Student: What surface of the target, a CheW-like domain-containing protein, does this minibinder cover?

The target is: MSYANNDEIRGVLIQAGQERVLLPNATVAEVMSRVAVEPLADMPRWMVGRIDWYGWKVPLLSFAHLSGMGEEPTALNNKVIVLKALGGNPVLPYFALLTASFPQLISVPRDGLLADASEDVLPDGVHMRVLLGEQSALLPDLDAIEAQVGQALAAAAA

The starting binder is: SEEEEAEAEIERARERFVAALVGKGVSEEEAEARFDRRVERFREVLEQYIALKKKKLKAGGLALSPAAQKVSSKRLLKLVRGWAPDLQ

Predicted structure:
Amino acid sequence: MSYANNDEIRGVLIQAGQERVLLPNATVAEVMSRVAVEPLADMPRWMVGRIDWYGWKVPLLSFAHLSGMGEEPTALNNKVIVLKALGGNPVLPYFALLTASFPQLISVPRDGLLADASEDVLPDGVHMRVLLGEQSALLPDLDAIEAQVGQALAAAAA
Amino acid sequence: SEEEEAEAEIERARERFVAALVGKGVSEEEAEARFDRRVERFREVLEQYIALKKKKLKAGGLALSPAAQKVSSKRLLKLVRGWAPDLQ
Repeated sequence: MSYANNDEIRGVLIQAGQERVLLPNATVAEVMSRVAVEPLADMPRWMVGRIDWYGWKVPLLSFAHLSGMGEEPTALNNKVIVLKALGGNPVLPYFALLTASFPQLISVPRDGLLADASEDVLPDGVHMRVLLGEQSALLPDLDAIEAQVGQALAAAAA
Repeated sequence: SEEEEAEAEIERARERFVAALVGKGVSEEEAEARFDRRVERFREVLEQYIALKKKKLKAGGLALSPAAQKVSSKRLLKLVRGWAPDLQ
């Protein structure tokens, strides 16, 4: 509505374990529920499996397991958020994350995103922690996550 | 180099962002200014992070390496690539 709103950025908050994760809105392709998951053999614990999405076999991950941030149920009731992979790997155009909550679209004003450097060592797959007003959220390292997915899939194919 | 590749990718993101806004009737100059302000905003967040880490380590008698004290283009790209183009 406001013509002065050109400095806001749009993100999507999801719940991974006990943490909020802030995703770029532009990377979100779709939110799905009750998705059949094809398990994959000999994969790291964080690789939940693959889902069928518009003819793609999309890897489904538990970000909480990948980052070592506690337990996350991988069974029937989680929602799945499909993301565009931005790393340019032609055999990995999409991947998906589990989310315990329905994803929430937010708009972040210029002064609403602050760095949080309180942790000495960030978990795997985390670029940085930020503050959204009074709330904490993680910015994932999407490039690192895509690289890990690619490595795990390549190792299984060998 | 990785920095040169990241700078090129930021420029491609800029071109895509500008084209999208121009297609919606925003002037090229205003579209460029909006992208540049978003990039600067992300650079500021990264600089704040680095400053906080430097302060915390100094209190413990440690220091960041000279390379870690700068905002690399690779790190900036991680924020710009997904976050700047909110019109997609």

Tutor: Its second and third helices cover largely nonpolar target strands, including Ile9, Leu22, Ala115 and Met128, bordered by charged residues such as Arg110, Asp120 and Asp141. All structures and binding effects here are a model's predictions, plausible guesses rather than measurements.

Student: Should the binder substitution W83Q be considered a gain-of-binding variant?

Tutor: No, it is predicted to lose binding. Trp83, on the third helix, rests against target residues 9 to 11 and 22 to 24. Glutamine probably cannot replace that broad ring, and the mutant has no reliable placement.

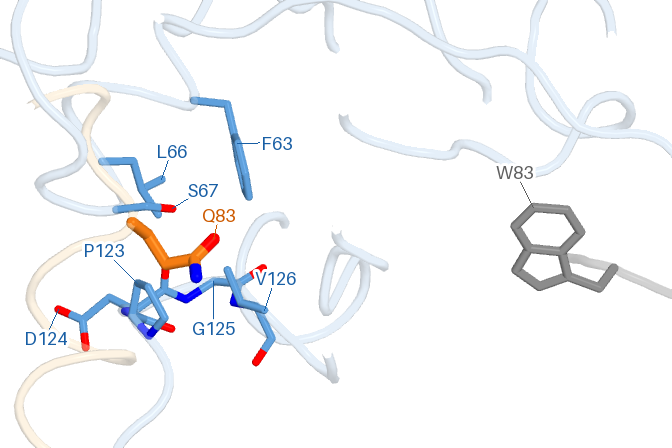
W83Q overlaid on the earlier pose, with the old side chain gray, the new orange, and target residues including Phe63, Leu66 and Val126 blue. Each close-up shows one of several predicted models, with close polar atoms joined by dashes; the text follows the consensus of the predictions, so the two can differ.

Student: Should K56M be avoided?

Tutor: Yes, predicted binding drops. Lys56, on the second helix, hydrogen-bonds to the target's Ser118 backbone and forms a salt bridge with Asp120. Methionine can do neither, and the docking becomes uncertain.

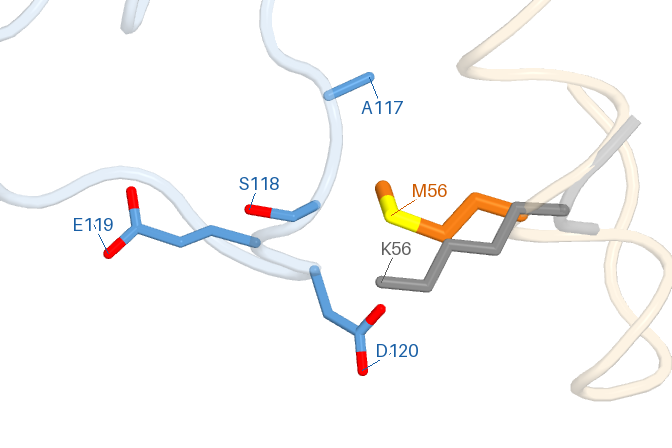
K56M overlaid on the earlier pose, beside target Ser118 and Asp120.

Student: Is R75D a gain-of-affinity substitution?

Tutor: Yes, predicted affinity improves greatly. On the third helix, Asp75 keeps arginine's hydrogen bond to target His127 but not its packing, while binder Lys53 loses its contacts. These changes don't explain the gain. This mutant becomes the running best.

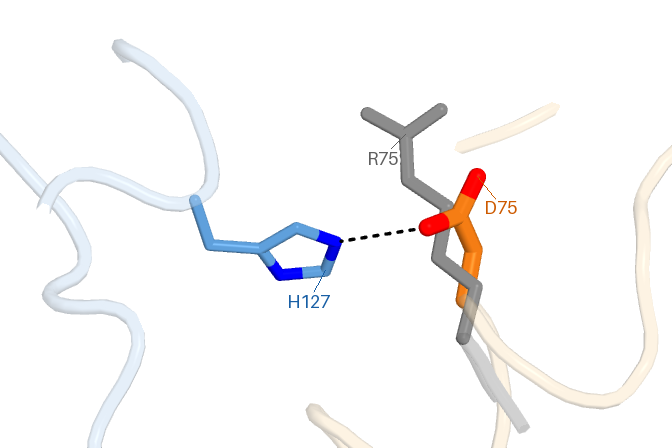
R75D beside target His127.

Student: Should V45I with Y49I be considered a gain-of-binding variant?

Tutor: No, it loses modelled binding. On the second helix, Ile45 adds target Leu113 to valine's Met128 contact, but Ile49 gives up tyrosine's contacts with Asp116 and Ala117. That shorter reach may matter, though neither substitution is isolated.

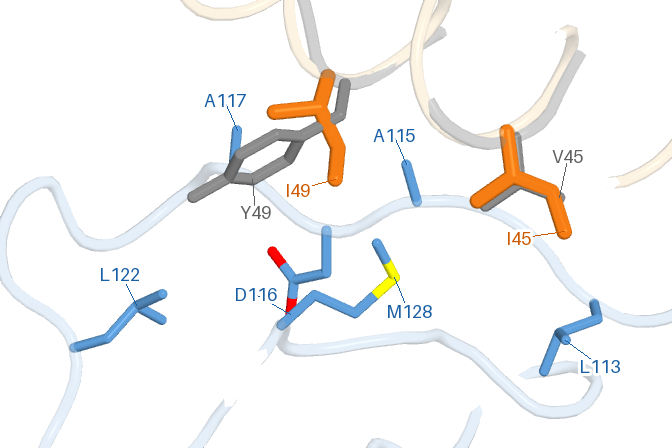
V45I and Y49I near target Leu113, Ala115, Ala117 and Met128.

Student: Should E44Y with R81H be avoided?

Tutor: Yes, binding is expected to drop. Neither residue at binder position 44 holds a steady contact here. His81 stays against target Leu86 and bonds to its backbone, but loses arginine's salt bridge to Asp143, a possible cause.

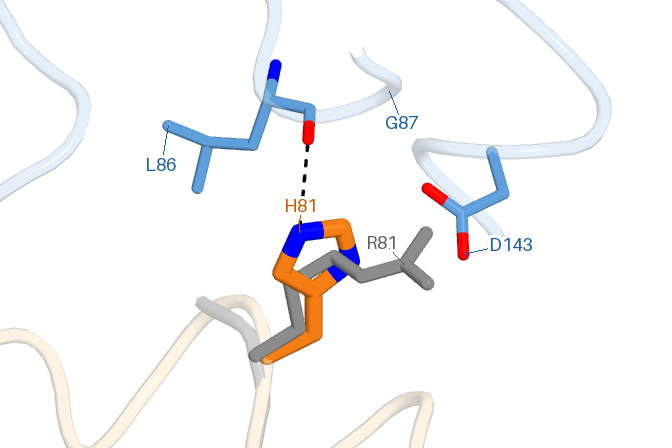
R81H near target Leu86 and Asp143.

Student: Is W83V a gain-of-affinity substitution?

Tutor: No, it sharply reduces predicted affinity. Tryptophan's packing around target Ile9 and Leu22 gives way to an uncertain pose. With glutamine also losing, the site seems to need size as well as nonpolar character.

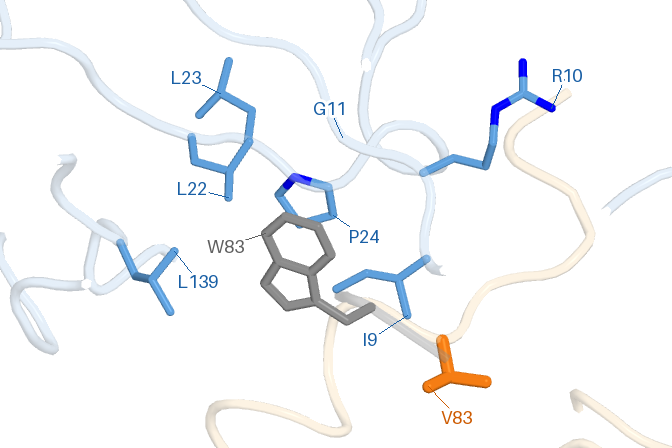
W83V overlaid on the earlier pose, near target Ile9, Leu22 and Pro24.

Student: Does V45L count as a gain-of-binding variant?

Tutor: No, it loses much of its predicted binding. Val45 touches target Met128, whereas the leucine mutant cannot be placed dependably, leaving no contacts to explain the loss.

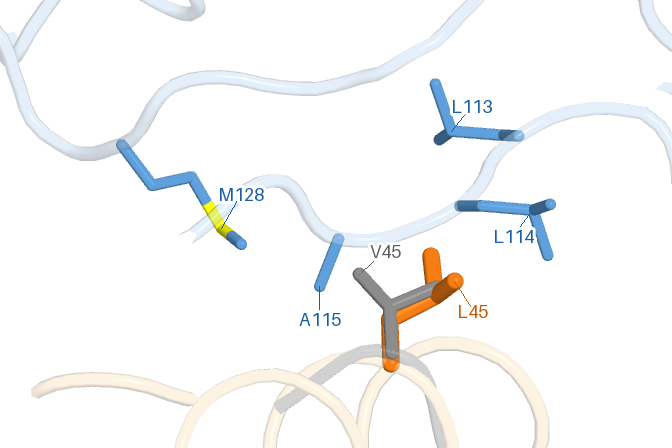
V45L overlaid on the earlier pose, near target Leu113, Ala115 and Met128.

Student: Should R41E with K78L be avoided?

Tutor: Yes, computed binding drops steeply. Arg41, on the second helix, hydrogen-bonds to the target backbone at Asp7, Val108, Pro109 and Arg110; glutamate merely leans on Arg110. On the third helix, Leu78 loses lysine's salt bridge to target Asp141. Either loss could contribute.

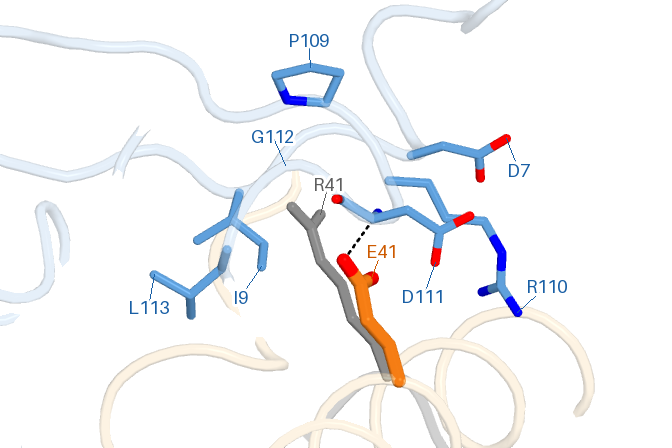
R41E near target Asp7, Pro109 and Arg110.

Student: Is R41F with V45L a gain-of-affinity pair?

Tutor: Yes, predicted affinity improves. Phe41 trades the backbone hydrogen bonds for packing against target Ile9, Pro109, Arg110 and Leu113, while Leu45 reaches Leu113, Leu114 and Ala115 as well as Met128. Since V45L alone fares badly, leucine appears to depend on its neighbor, perhaps forming one nonpolar patch with the ring. Both join R75D in the running best.

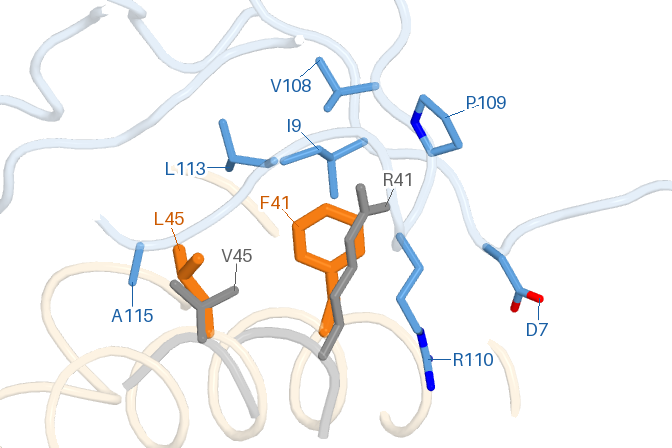
R41F and V45L near target Ile9, Pro109, Leu113 and Ala115.

Student: Should K56L be considered a gain-of-binding variant?

Tutor: No, the predicted loss is large. Lysine's bonds to target Ala117, Ser118 and Asp120 vanish, leucine finds no lasting partner, and the binder shifts. As with methionine, a nonpolar side chain seems ill suited to this acidic loop.

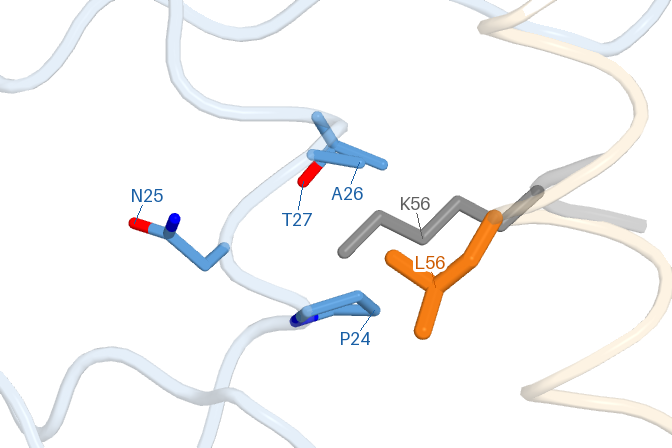
K56L with the earlier binder overlaid on the new pose, near target Pro24 to Thr27.

Student: Should F41R with L79M be avoided?

Tutor: Yes, modelled binding falls sharply. Arg41 regains most of its backbone bonds, and Met79 extends beyond target His127 to Met128 and Leu139, but the binder moves and position 41 loses Leu113. Arginine may again pair poorly with binder Leu45, though methionine could share the blame.

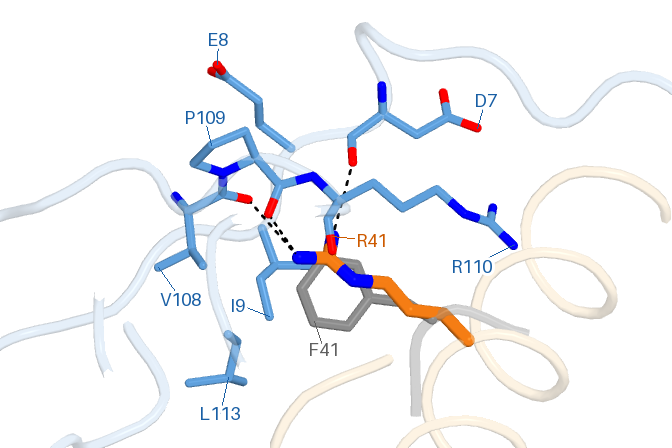
F41R near target Asp7, Val108, Pro109 and Leu113.

Student: Does F41A with Q48M gain affinity?

Tutor: No, predicted affinity is much lower, and no trustworthy pose emerges. Alanine lacks the ring that covers target Ile9 and Leu113, and methionine cannot reproduce glutamine's hydrogen bond to the Ala115 backbone. Their effects can't be separated.

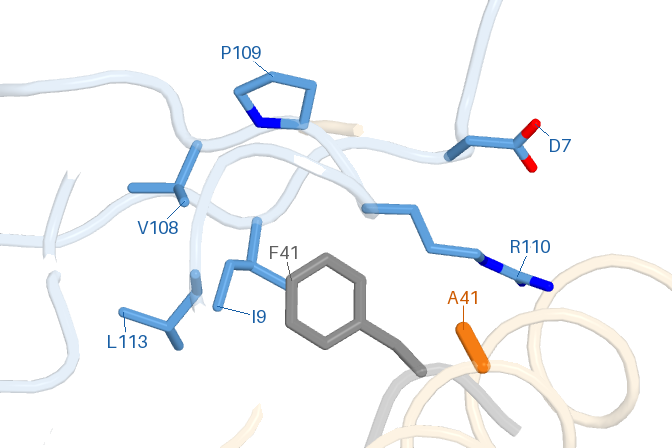
F41A overlaid on the earlier pose, near target Ile9, Pro109 and Leu113.

Student: Should D86Q be considered a gain-of-binding variant?

Tutor: No, expected binding is far weaker. Asp86, in the binder's tail, lies against target Arg10 and hydrogen-bonds to Asn25, whereas glutamine only grazes Ala26. A short, negative side chain may fit better beside that arginine.

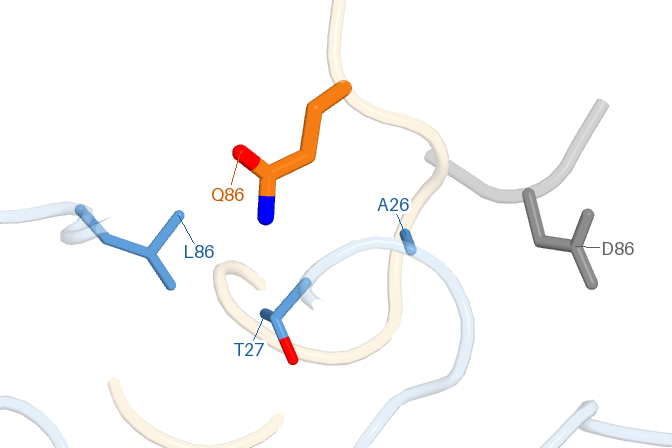
D86Q with the earlier binder overlaid on the new pose, near target Ala26, Thr27 and Leu86.

Student: Should Y49D with L52K be avoided?

Tutor: Yes, predicted binding drops heavily. Tyr49 and Leu52 both cover target Ala115 and Ala117, with tyrosine also reaching Asp116 and Met128. The mutant's placement is unresolved, plausibly because burying charges on this mostly nonpolar surface is costly.

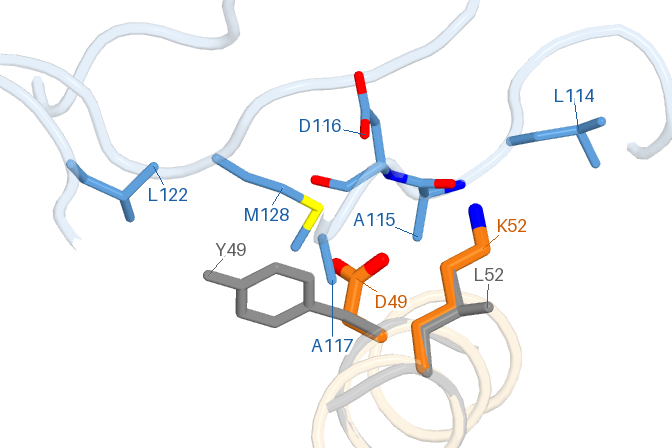
Y49D and L52K overlaid on the earlier pose, near target Ala115, Ala117 and Met128.

Student: Is K78Y a gain-of-affinity substitution?

Tutor: No, it greatly reduces computed affinity. Tyrosine stays against target His127 and touches Asp143, but lysine's salt bridge to Asp141 disappears, as does binder Arg37's to target Asp7. This acidic edge probably prefers a positive charge.

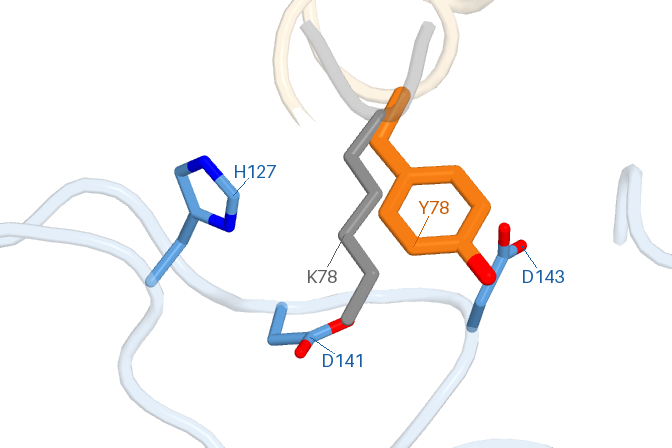
K78Y near target His127, Asp141 and Asp143.

Student: Should F41L be considered a gain-of-binding variant?

Tutor: No, it is predicted to lose binding. Leucine retains target Arg110 but misses Ile9, Pro109 and Leu113, suggesting that it takes a broader ring to span this patch.

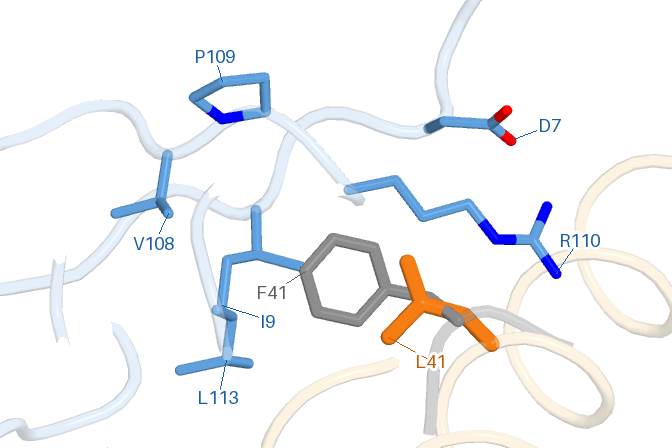
F41L near target Ile9, Pro109, Arg110 and Leu113.

Student: Which design ranks highest overall?

Tutor: The one carrying R41F, V45L and R75D, predicted to bind far better than the start, with a confidently modelled interface: SEEEEAEAEIERARERFVAALVGKGVSEEEAEARFDRRVEFFRELLEQYIALKKKKLKAGGLALSPAAQKVSSKDLLKLVRGWAPDLQ

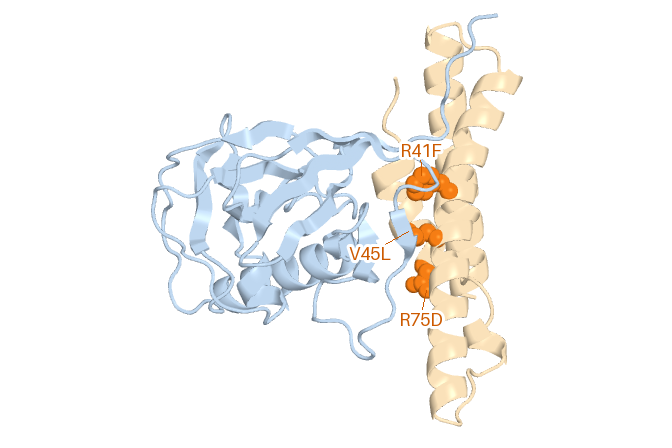
The whole complex, with the target pale blue, the binder pale orange, and the side chains from R41F, V45L and R75D as orange spheres.

Student: So what does this target want from a binder?

Tutor: The predictions favor a broad nonpolar center: binder Trp83 against target Ile9 and Leu22 to Pro24, Phe41 paired with Leu45 around target Leu113, and probably Tyr49 and Leu52 over target Ala115 and Ala117. Around it, they favor positive Lys56, Lys78 and perhaps Arg81 facing the target's aspartates, Asp86 beside target Arg10, and aspartate over arginine at binder position 75. They argue against shrinking the aromatic rings, putting charges on the alanine patch, removing the charges at the rim, or introducing Leu45 while Arg41 remains.